Substitutions in a nanobody modelled against a gammaproteobacterial aminopeptidase

A glutamate stands out on the helical surface of this aminopeptidase from Gammaproteobacteria, its acidic side chain lying beside a cluster of small, nonpolar alanines. The binder directed at this site is a nanobody (VHH) of 112 residues. All structures and binding effects described here are inferred by computation rather than observed.

Target sequence: MRKDKQKVIGEPMSDEQVAAFLNARPYADESVEQHILTRAYRGLRIEDFERFLVMFKAEGYDLNATDREGKTFLDTVRQHSRGEEYVAALEAAGAR

Starting binder sequence: EVQLVESGGGLVQAGGSLRLSCVASGIILGNYMNAWYRQPPGNERDWVATIYGGIAAYADSVKGRFTVSRDNAKNTLYLQMNSLEPEDTATYYCWDNKNKIWGQGTLVTVSS

Here is the predicted structure of the unmutated complex.
Amino acid sequence: MRKDKQKVIGEPMSDEQVAAFLNARPYADESVEQHILTRAYRGLRIEDFERFLVMFKAEGYDLNATDREGKTFLDTVRQHSRGEEYVAALEAAGAR
Amino acid sequence: EVQLVESGGGLVQAGGSLRLSCVASGIILGNYMNAWYRQPPGNERDWVATIYGGIAAYADSVKGRFTVSRDNAKNTLYLQMNSLEPEDTATYYCWDNKNKIWGQGTLVTVSS
């Protein structure tokens, strides 16, 4: 089943607000990377998401970390309708 | 006309340095997401580095040796490449993510 990417509406976030997404921590059965990426993807408009991704990678997180099914976050987003800009951002930050 | 033009490539000995430039025209790079990629001969284009605003990220293979930067007054993206290795031999491309535009590429050859 494909899920549509919901449009995020709002004012641009500050660097501090965007960086706060890096503080998210998972339930016990989810990787830190997958949890942080999921919350950022759901919560950030594209320009803030792009900036978040560079911060995420610069902190040393693994952009290609897999979920419980062995899928990367990029694999998941590619299945979403209207996720094209987010796919492009992920790829430009080094996602595979 | 909108384009990205890379320059600064050439032949260099292992251990040497080069600085690549990517000059944008018809668009403004600003503080948005810009990246460097490279395509080794006969291989796929690989991600190298990305900058957004004042924050940069690097592929593991180049971290500590390469530095991406941008000069907004000159509308130019840079890649400083130090401690070059033969495996860094490739055509280097710049990418502007906002406008989805590639440059033409500049060849870097690192001899052993």

Residues are numbered sequentially along each chain, not by an antibody convention. The glutamate is the target's Glu50, which shares a helical stretch with Glu47, Arg51, Val54, Met55, Lys57 and Ala58. A second stretch contributes Ala88, Ala89, Glu91, Ala92 and Ala93, followed by Gly94 in a loop. The binder meets this surface with its CDR loops and framework residues Tyr37 and Trp47. Each variant is built on, and compared with, the current lead, initially the starting design.

(1) Thr50Pro, in the binder's CDR2, is predicted to be a large regression from the current lead. Thr50 forms a hydrogen bond to the backbone of the target's Ala92, whereas the proline variant cannot be placed on the target with confidence. Proline lacks the hydroxyl, but it also lacks a backbone NH and restricts the chain, so distortion of the binder may be responsible.

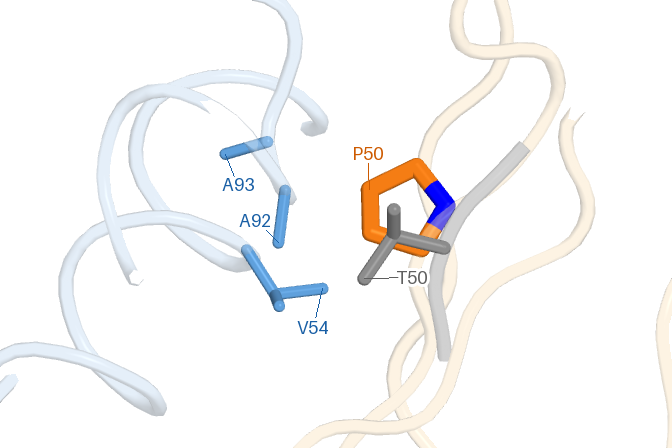
Thr50Pro near the target's Val54, Ala92 and Ala93, with the old side chain in gray, the new one in orange and target residues in blue. These views use one predicted model apiece and draw its polar contacts as dashes; the text counts only contacts that most of the models share.

(2) Tyr32Gly within CDR1 is expected to disfavor binding. Neither tyrosine nor glycine holds a steady contact with the target, so the contacts do not explain the decline. An indirect effect is plausible, since this position adjoins the binder's Met33, which lies in the interface.

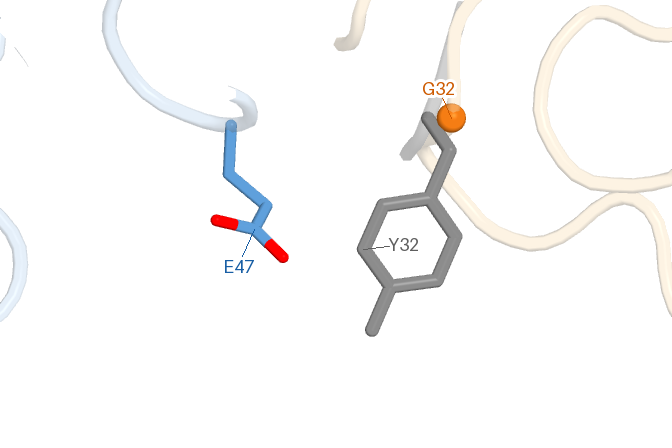
Tyr32Gly, shown with the target's Glu47.

(3) Bearing Asn97Glu in CDR3, the binder is predicted to bind much less strongly. Asn97 donates a hydrogen bond to the target's Glu50, while the variant has no reliable bound arrangement. Glutamate is longer, cannot ordinarily donate that bond and would bring one negative charge toward another, which probably contributes to the loss.

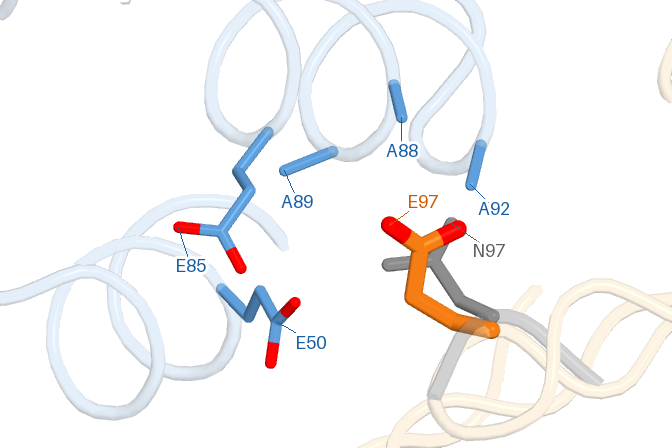
Asn97Glu laid onto the earlier design's pose, with the target's Glu50, Glu85, Ala88, Ala89 and Ala92.

(4) Should the binder carry Tyr52His in CDR2, its computed affinity holds roughly steady. Tyr52 rests against the target's Glu50, Arg51 and Val54 and forms a hydrogen bond to the backbone of Glu47. Histidine keeps the packing without the bond, suggesting that a smaller ring suffices and that this bond adds little. The current lead stands.

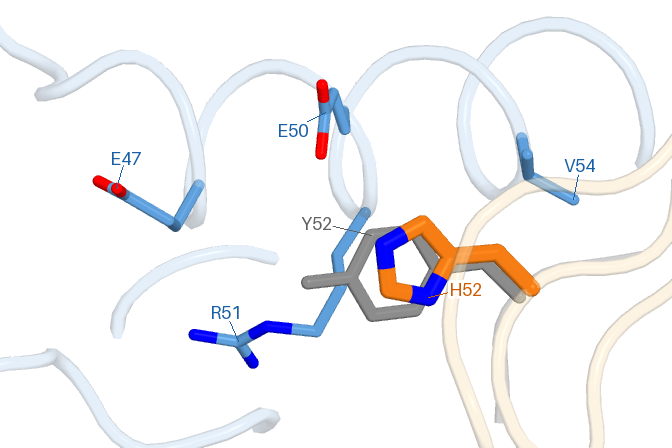
Tyr52His beside the target's Glu47, Glu50, Arg51 and Val54.

(5) Asn97Leu in CDR3 marks a steep predicted regression. The asparagine's hydrogen bond to the target's Glu50 gives way to a complex too uncertain to interpret. Leucine is near asparagine in size and is uncharged, so repulsion cannot account for both losses at this position. What leucine and glutamate both lack is the neutral, hydrogen-donating amide, which may be what this spot needs.

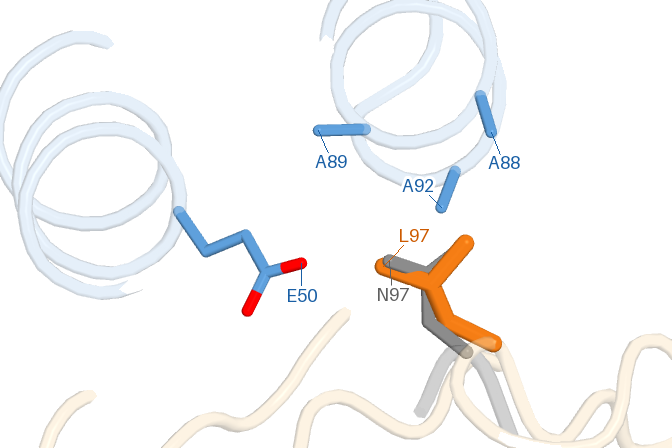
Asn97Leu with the target's Glu50, Ala88, Ala89 and Ala92.

(6) Met33Tyr within CDR1 strongly disfavors binding in the model. Met33 lies against the target's Glu50, Ala89, Ala92 and Ala93, spanning both helical stretches, but no dependable placement emerges with tyrosine. A flexible methionine can follow the contour of the alanine patch, where a broad, rigid ring probably fits poorly.

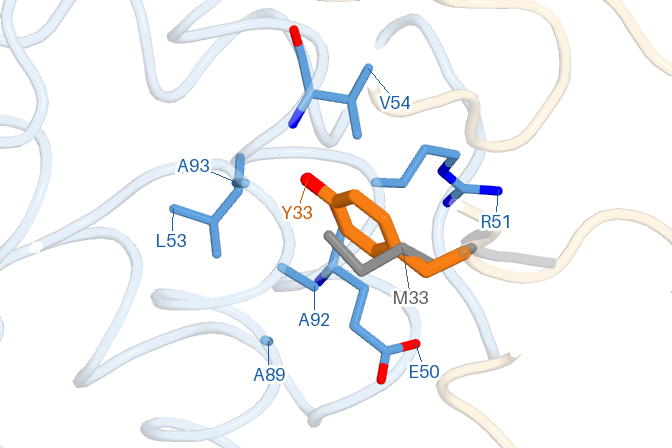
Met33Tyr laid onto the earlier design's pose, among the target's Glu50, Arg51, Leu53, Val54, Ala89, Ala92 and Ala93.

(7) With Tyr32Met in CDR1, the binder is expected to bind far more weakly. Although Tyr32 has no persistent target contact to lose, the variant's position on the target becomes uncertain. The contacts again offer no explanation, but a long nonpolar side chain does not appear to replace the tyrosine.

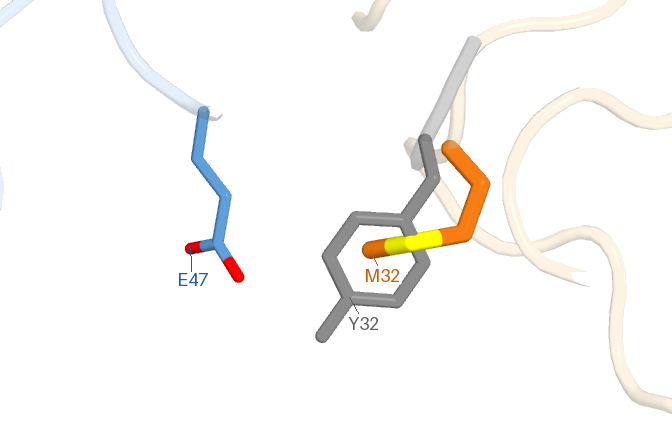
Tyr32Met, shown with the target's Glu47.

(8) Should the binder carry Met33Asn in CDR1, its predicted affinity falls sharply. Methionine's packing against the target's Glu50 and alanine patch is replaced by no credible binding geometry. Asparagine is shorter and polar, and likely covers these methyl groups badly. Together with the tyrosine variant, this suggests that both shape and nonpolar character matter here.

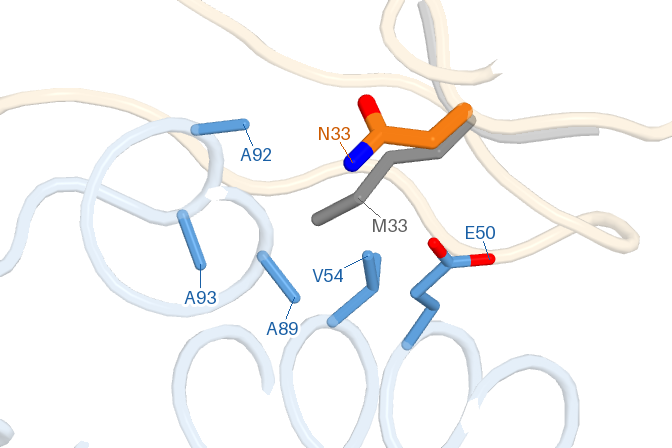
Met33Asn laid onto the earlier design's pose, with the target's Glu50, Val54, Ala89, Ala92 and Ala93.

(9) Tyr32Val in CDR1 is computed to be a major step back from the current lead. The tyrosine makes no lasting contact with the target, yet with valine the complex cannot be modelled confidently. Any cause presumably lies within the binder, where a short, branched side chain may support the loop differently from an aromatic ring.

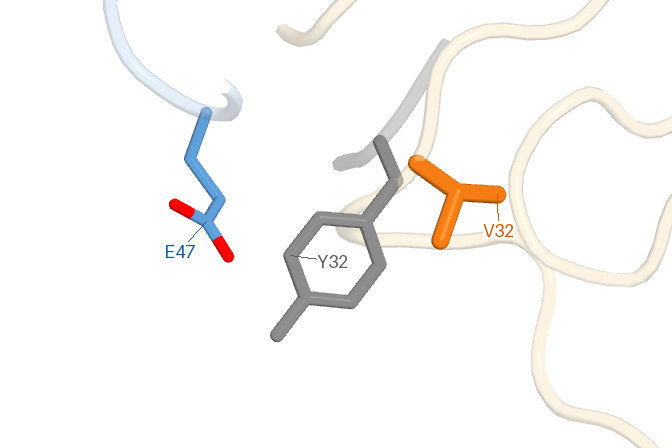
Tyr32Val, shown with the target's Glu47.

(10) Tyr32Leu within CDR1 is predicted to disfavor binding. Leucine, like tyrosine, has no stable contact with the target. The decline resembles that with glycine and is milder than with methionine or valine, an order that follows neither size nor hydrophobicity. Tyrosine outperforms them all, perhaps by helping to shape CDR1, and it stays.

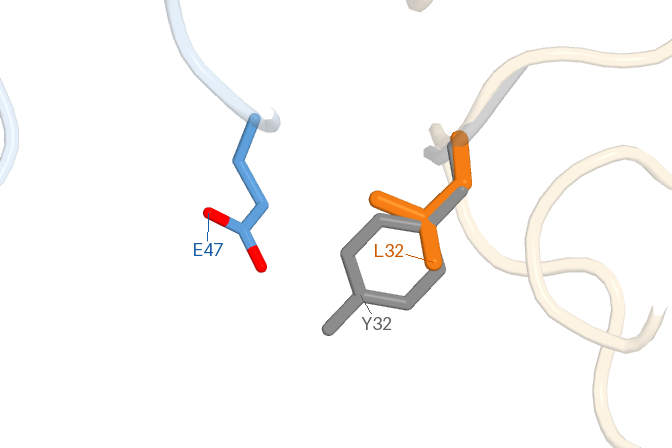
Tyr32Leu, shown with the target's Glu47.

(11) Bearing Tyr58Phe in CDR2, the binder is predicted to bind more strongly. Both rings only graze the target's Lys57, and the substitution removes just the hydroxyl. The contacts do not account for the gain, which could reflect a subtle adjustment within the binder. This variant becomes the current lead, and Phe58 is carried forward.

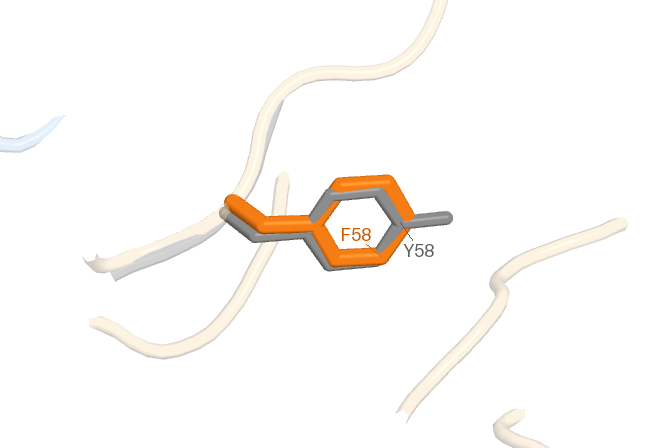
Tyr58Phe, with no target residue close enough to be drawn.

(12) Should the binder also carry Tyr52Lys in CDR2, its expected affinity rises. In the current lead, Tyr52 packs against the target's Glu50, Arg51 and Val54. Lysine gives up Val54, keeps the other packing and forms salt bridges with Glu47 and Glu50. Elsewhere, the binder's Ala57 gains contact with the target's Val54, and its Asn97 with the target's Ala88. The likeliest source of the gain is a flexible, positively charged side chain reaching neighboring acids, which neither tyrosine nor a largely neutral histidine provides. The variant, with Lys52 and Phe58, becomes the current lead.

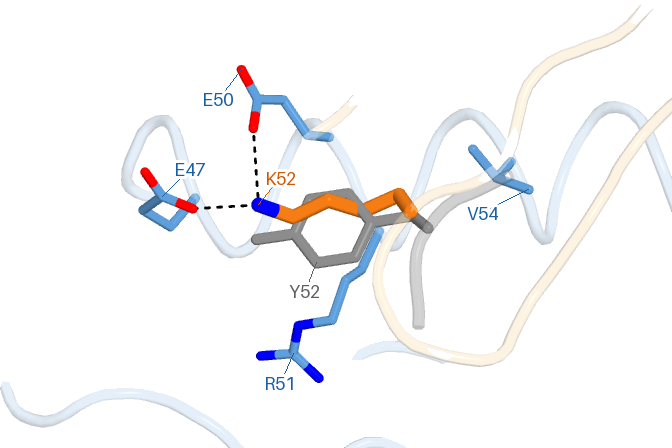
Tyr52Lys beside the target's Glu47, Glu50, Arg51 and Val54.

(13) Ala57Val in CDR2 is a modelled regression from the current lead. Alanine and valine both sit against the target's Val54, Lys57 and Ala58, and in the variant the binder's Lys52 also reaches Val54. No contact is lost, so the cause is unclear. The added bulk may crowd a place where a methyl group already suffices, and alanine is retained.

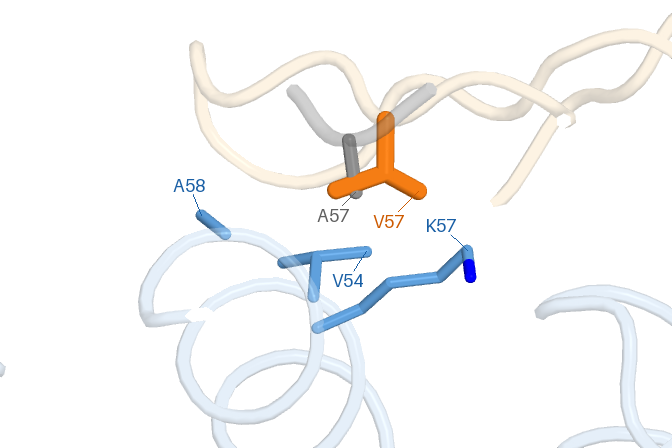
Ala57Val against the target's Val54, Lys57 and Ala58.

(14) Ile55Leu within CDR2 has an essentially neutral predicted influence on binding. Ile55 covers the target's Val54 and Met55, and leucine does the same while extending to Arg51. This nonpolar patch seems to accept either branching pattern, and the extra contact brings no evident benefit. The current lead keeps isoleucine.

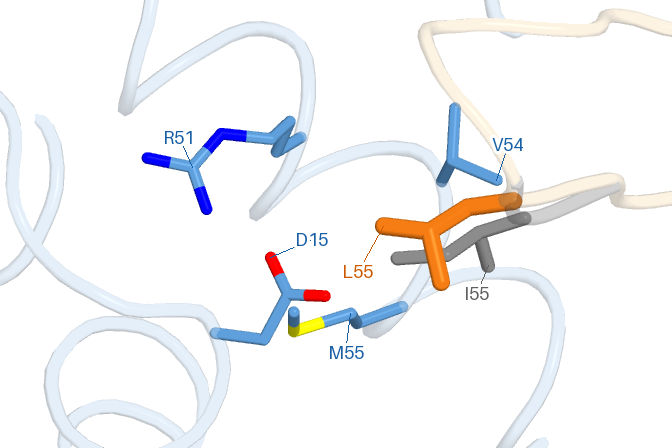
Ile55Leu with the target's Asp15, Arg51, Val54 and Met55.

(15) Bearing Lys100His in CDR3, the binder is computed to bind much less strongly. Lysine and histidine each only brush the target's Ala88, although the variant also loses the contact between the binder's Ala57 and the target's Ala58. These small differences hardly explain so large a decline. Lysine's charge or reach may matter in a way that close contacts do not reveal.

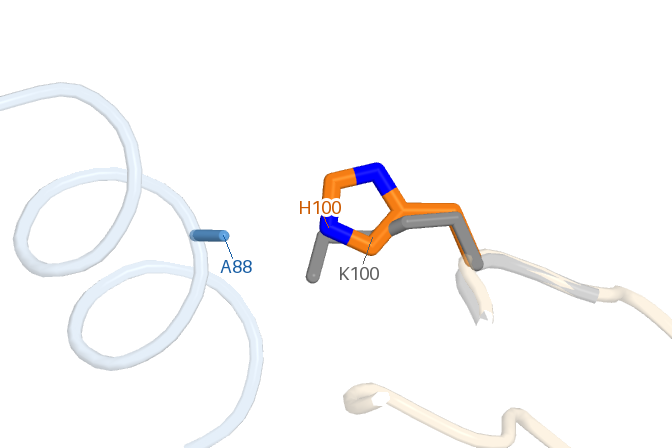
Lys100His near the target's Ala88.

(16) Should the binder carry Lys100Ala in CDR3, its predicted affinity drops steeply. Lysine's marginal contact with the target's Ala88 gives way to a complex with no well-defined arrangement. Alanine removes both the charge and most of the side chain, so their contributions cannot be separated.

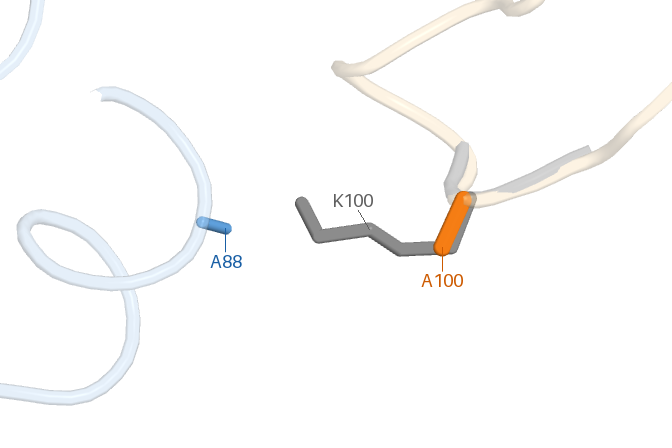
Lys100Ala laid onto the earlier design's pose, with the target's Ala88.

(17) Lys100Leu in CDR3 is predicted to fall far below the current lead. Leucine might seem a natural partner for the target's Ala88, which lysine touches only lightly, but the variant finds no trustworthy placement. Histidine, alanine and leucine all lack lysine's long, reliably cationic side chain. It may support CDR3 or provide longer-range attraction to the site's acidic residues, and it is retained.

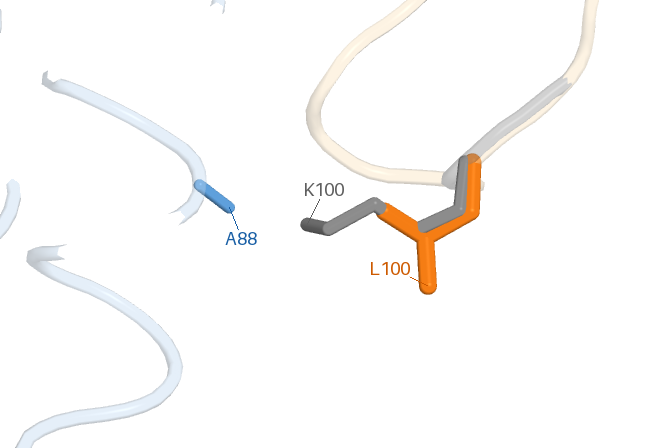
Lys100Leu laid onto the earlier design's pose, with the target's Ala88.

(18) Thr50Val within CDR2 is expected to favor binding. Threonine's hydrogen bond to the backbone of the target's Ala92 is exchanged for packing against Val54, Ala92 and Ala93, while the binder's Ala57 loses its contact with Val54. Valine keeps threonine's branched shape with a methyl in place of the hydroxyl, which probably suits these nonpolar surroundings. The bond thus appears dispensable, and the loss with proline more likely reflects its ring and backbone constraints. This variant becomes the current lead.

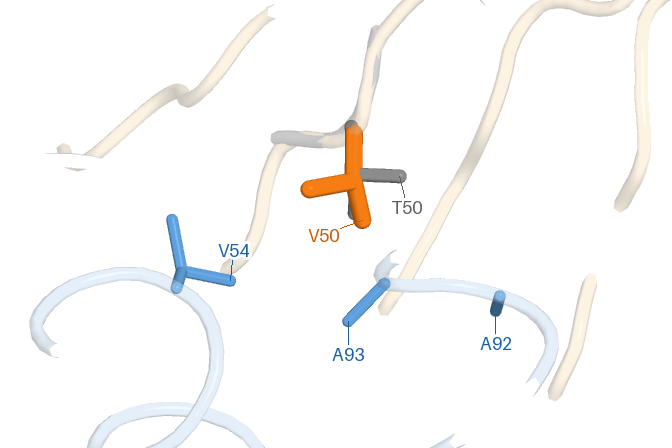
Thr50Val against the target's Val54, Ala92 and Ala93.

The best design overall combines Thr50Val, Tyr52Lys and Tyr58Phe, all in CDR2. It is predicted to bind far better than the starting design, and its interface is modelled with confidence.

Final binder sequence: EVQLVESGGGLVQAGGSLRLSCVASGIILGNYMNAWYRQPPGNERDWVAVIKGGIAAFADSVKGRFTVSRDNAKNTLYLQMNSLEPEDTATYYCWDNKNKIWGQGTLVTVSS

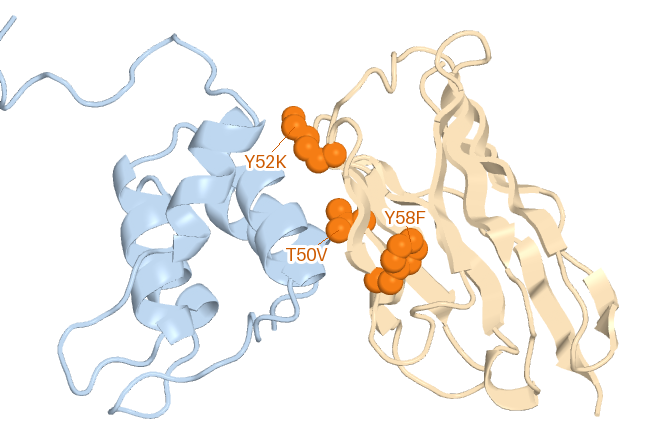
The whole final complex, with the target in pale blue, the binder in pale orange and the side chains that differ from the start as orange spheres.

The predictions favor a binder that covers this target's nonpolar patch closely and offers positive charge to the acids beside it. At the center, they favor a flexible methionine at binder position 33 over the target's Ala89, Ala92 and Ala93, and a compact valine at position 50 against Val54, Ala92 and Ala93. A lysine at binder position 52 pairs with the target's Glu47 and Glu50. Binder position 55 accepts isoleucine or leucine over the target's Val54 and Met55, while position 57 does better with alanine than valine. In the framework, the binder's Tyr37 and Trp47 form hydrogen bonds to the target backbone at Glu91 and Ala92, respectively, and Trp47 also lies against Lys57, Ala93 and Gly94, although neither framework residue is tested by substitution.

The predictions also favor keeping the binder's Asn97, though in the final model it packs against the target's Ala88 and Ala92 instead of bonding to Glu50. They likewise favor Tyr32, Phe58 and Lys100 in the binder, despite little or no direct contact. The changes they disfavor are proline at binder position 50, a bulky ring or short polar group at 33, an acidic or purely nonpolar side chain at 97, and replacing Tyr32 or Lys100 simply because it appears to touch so little.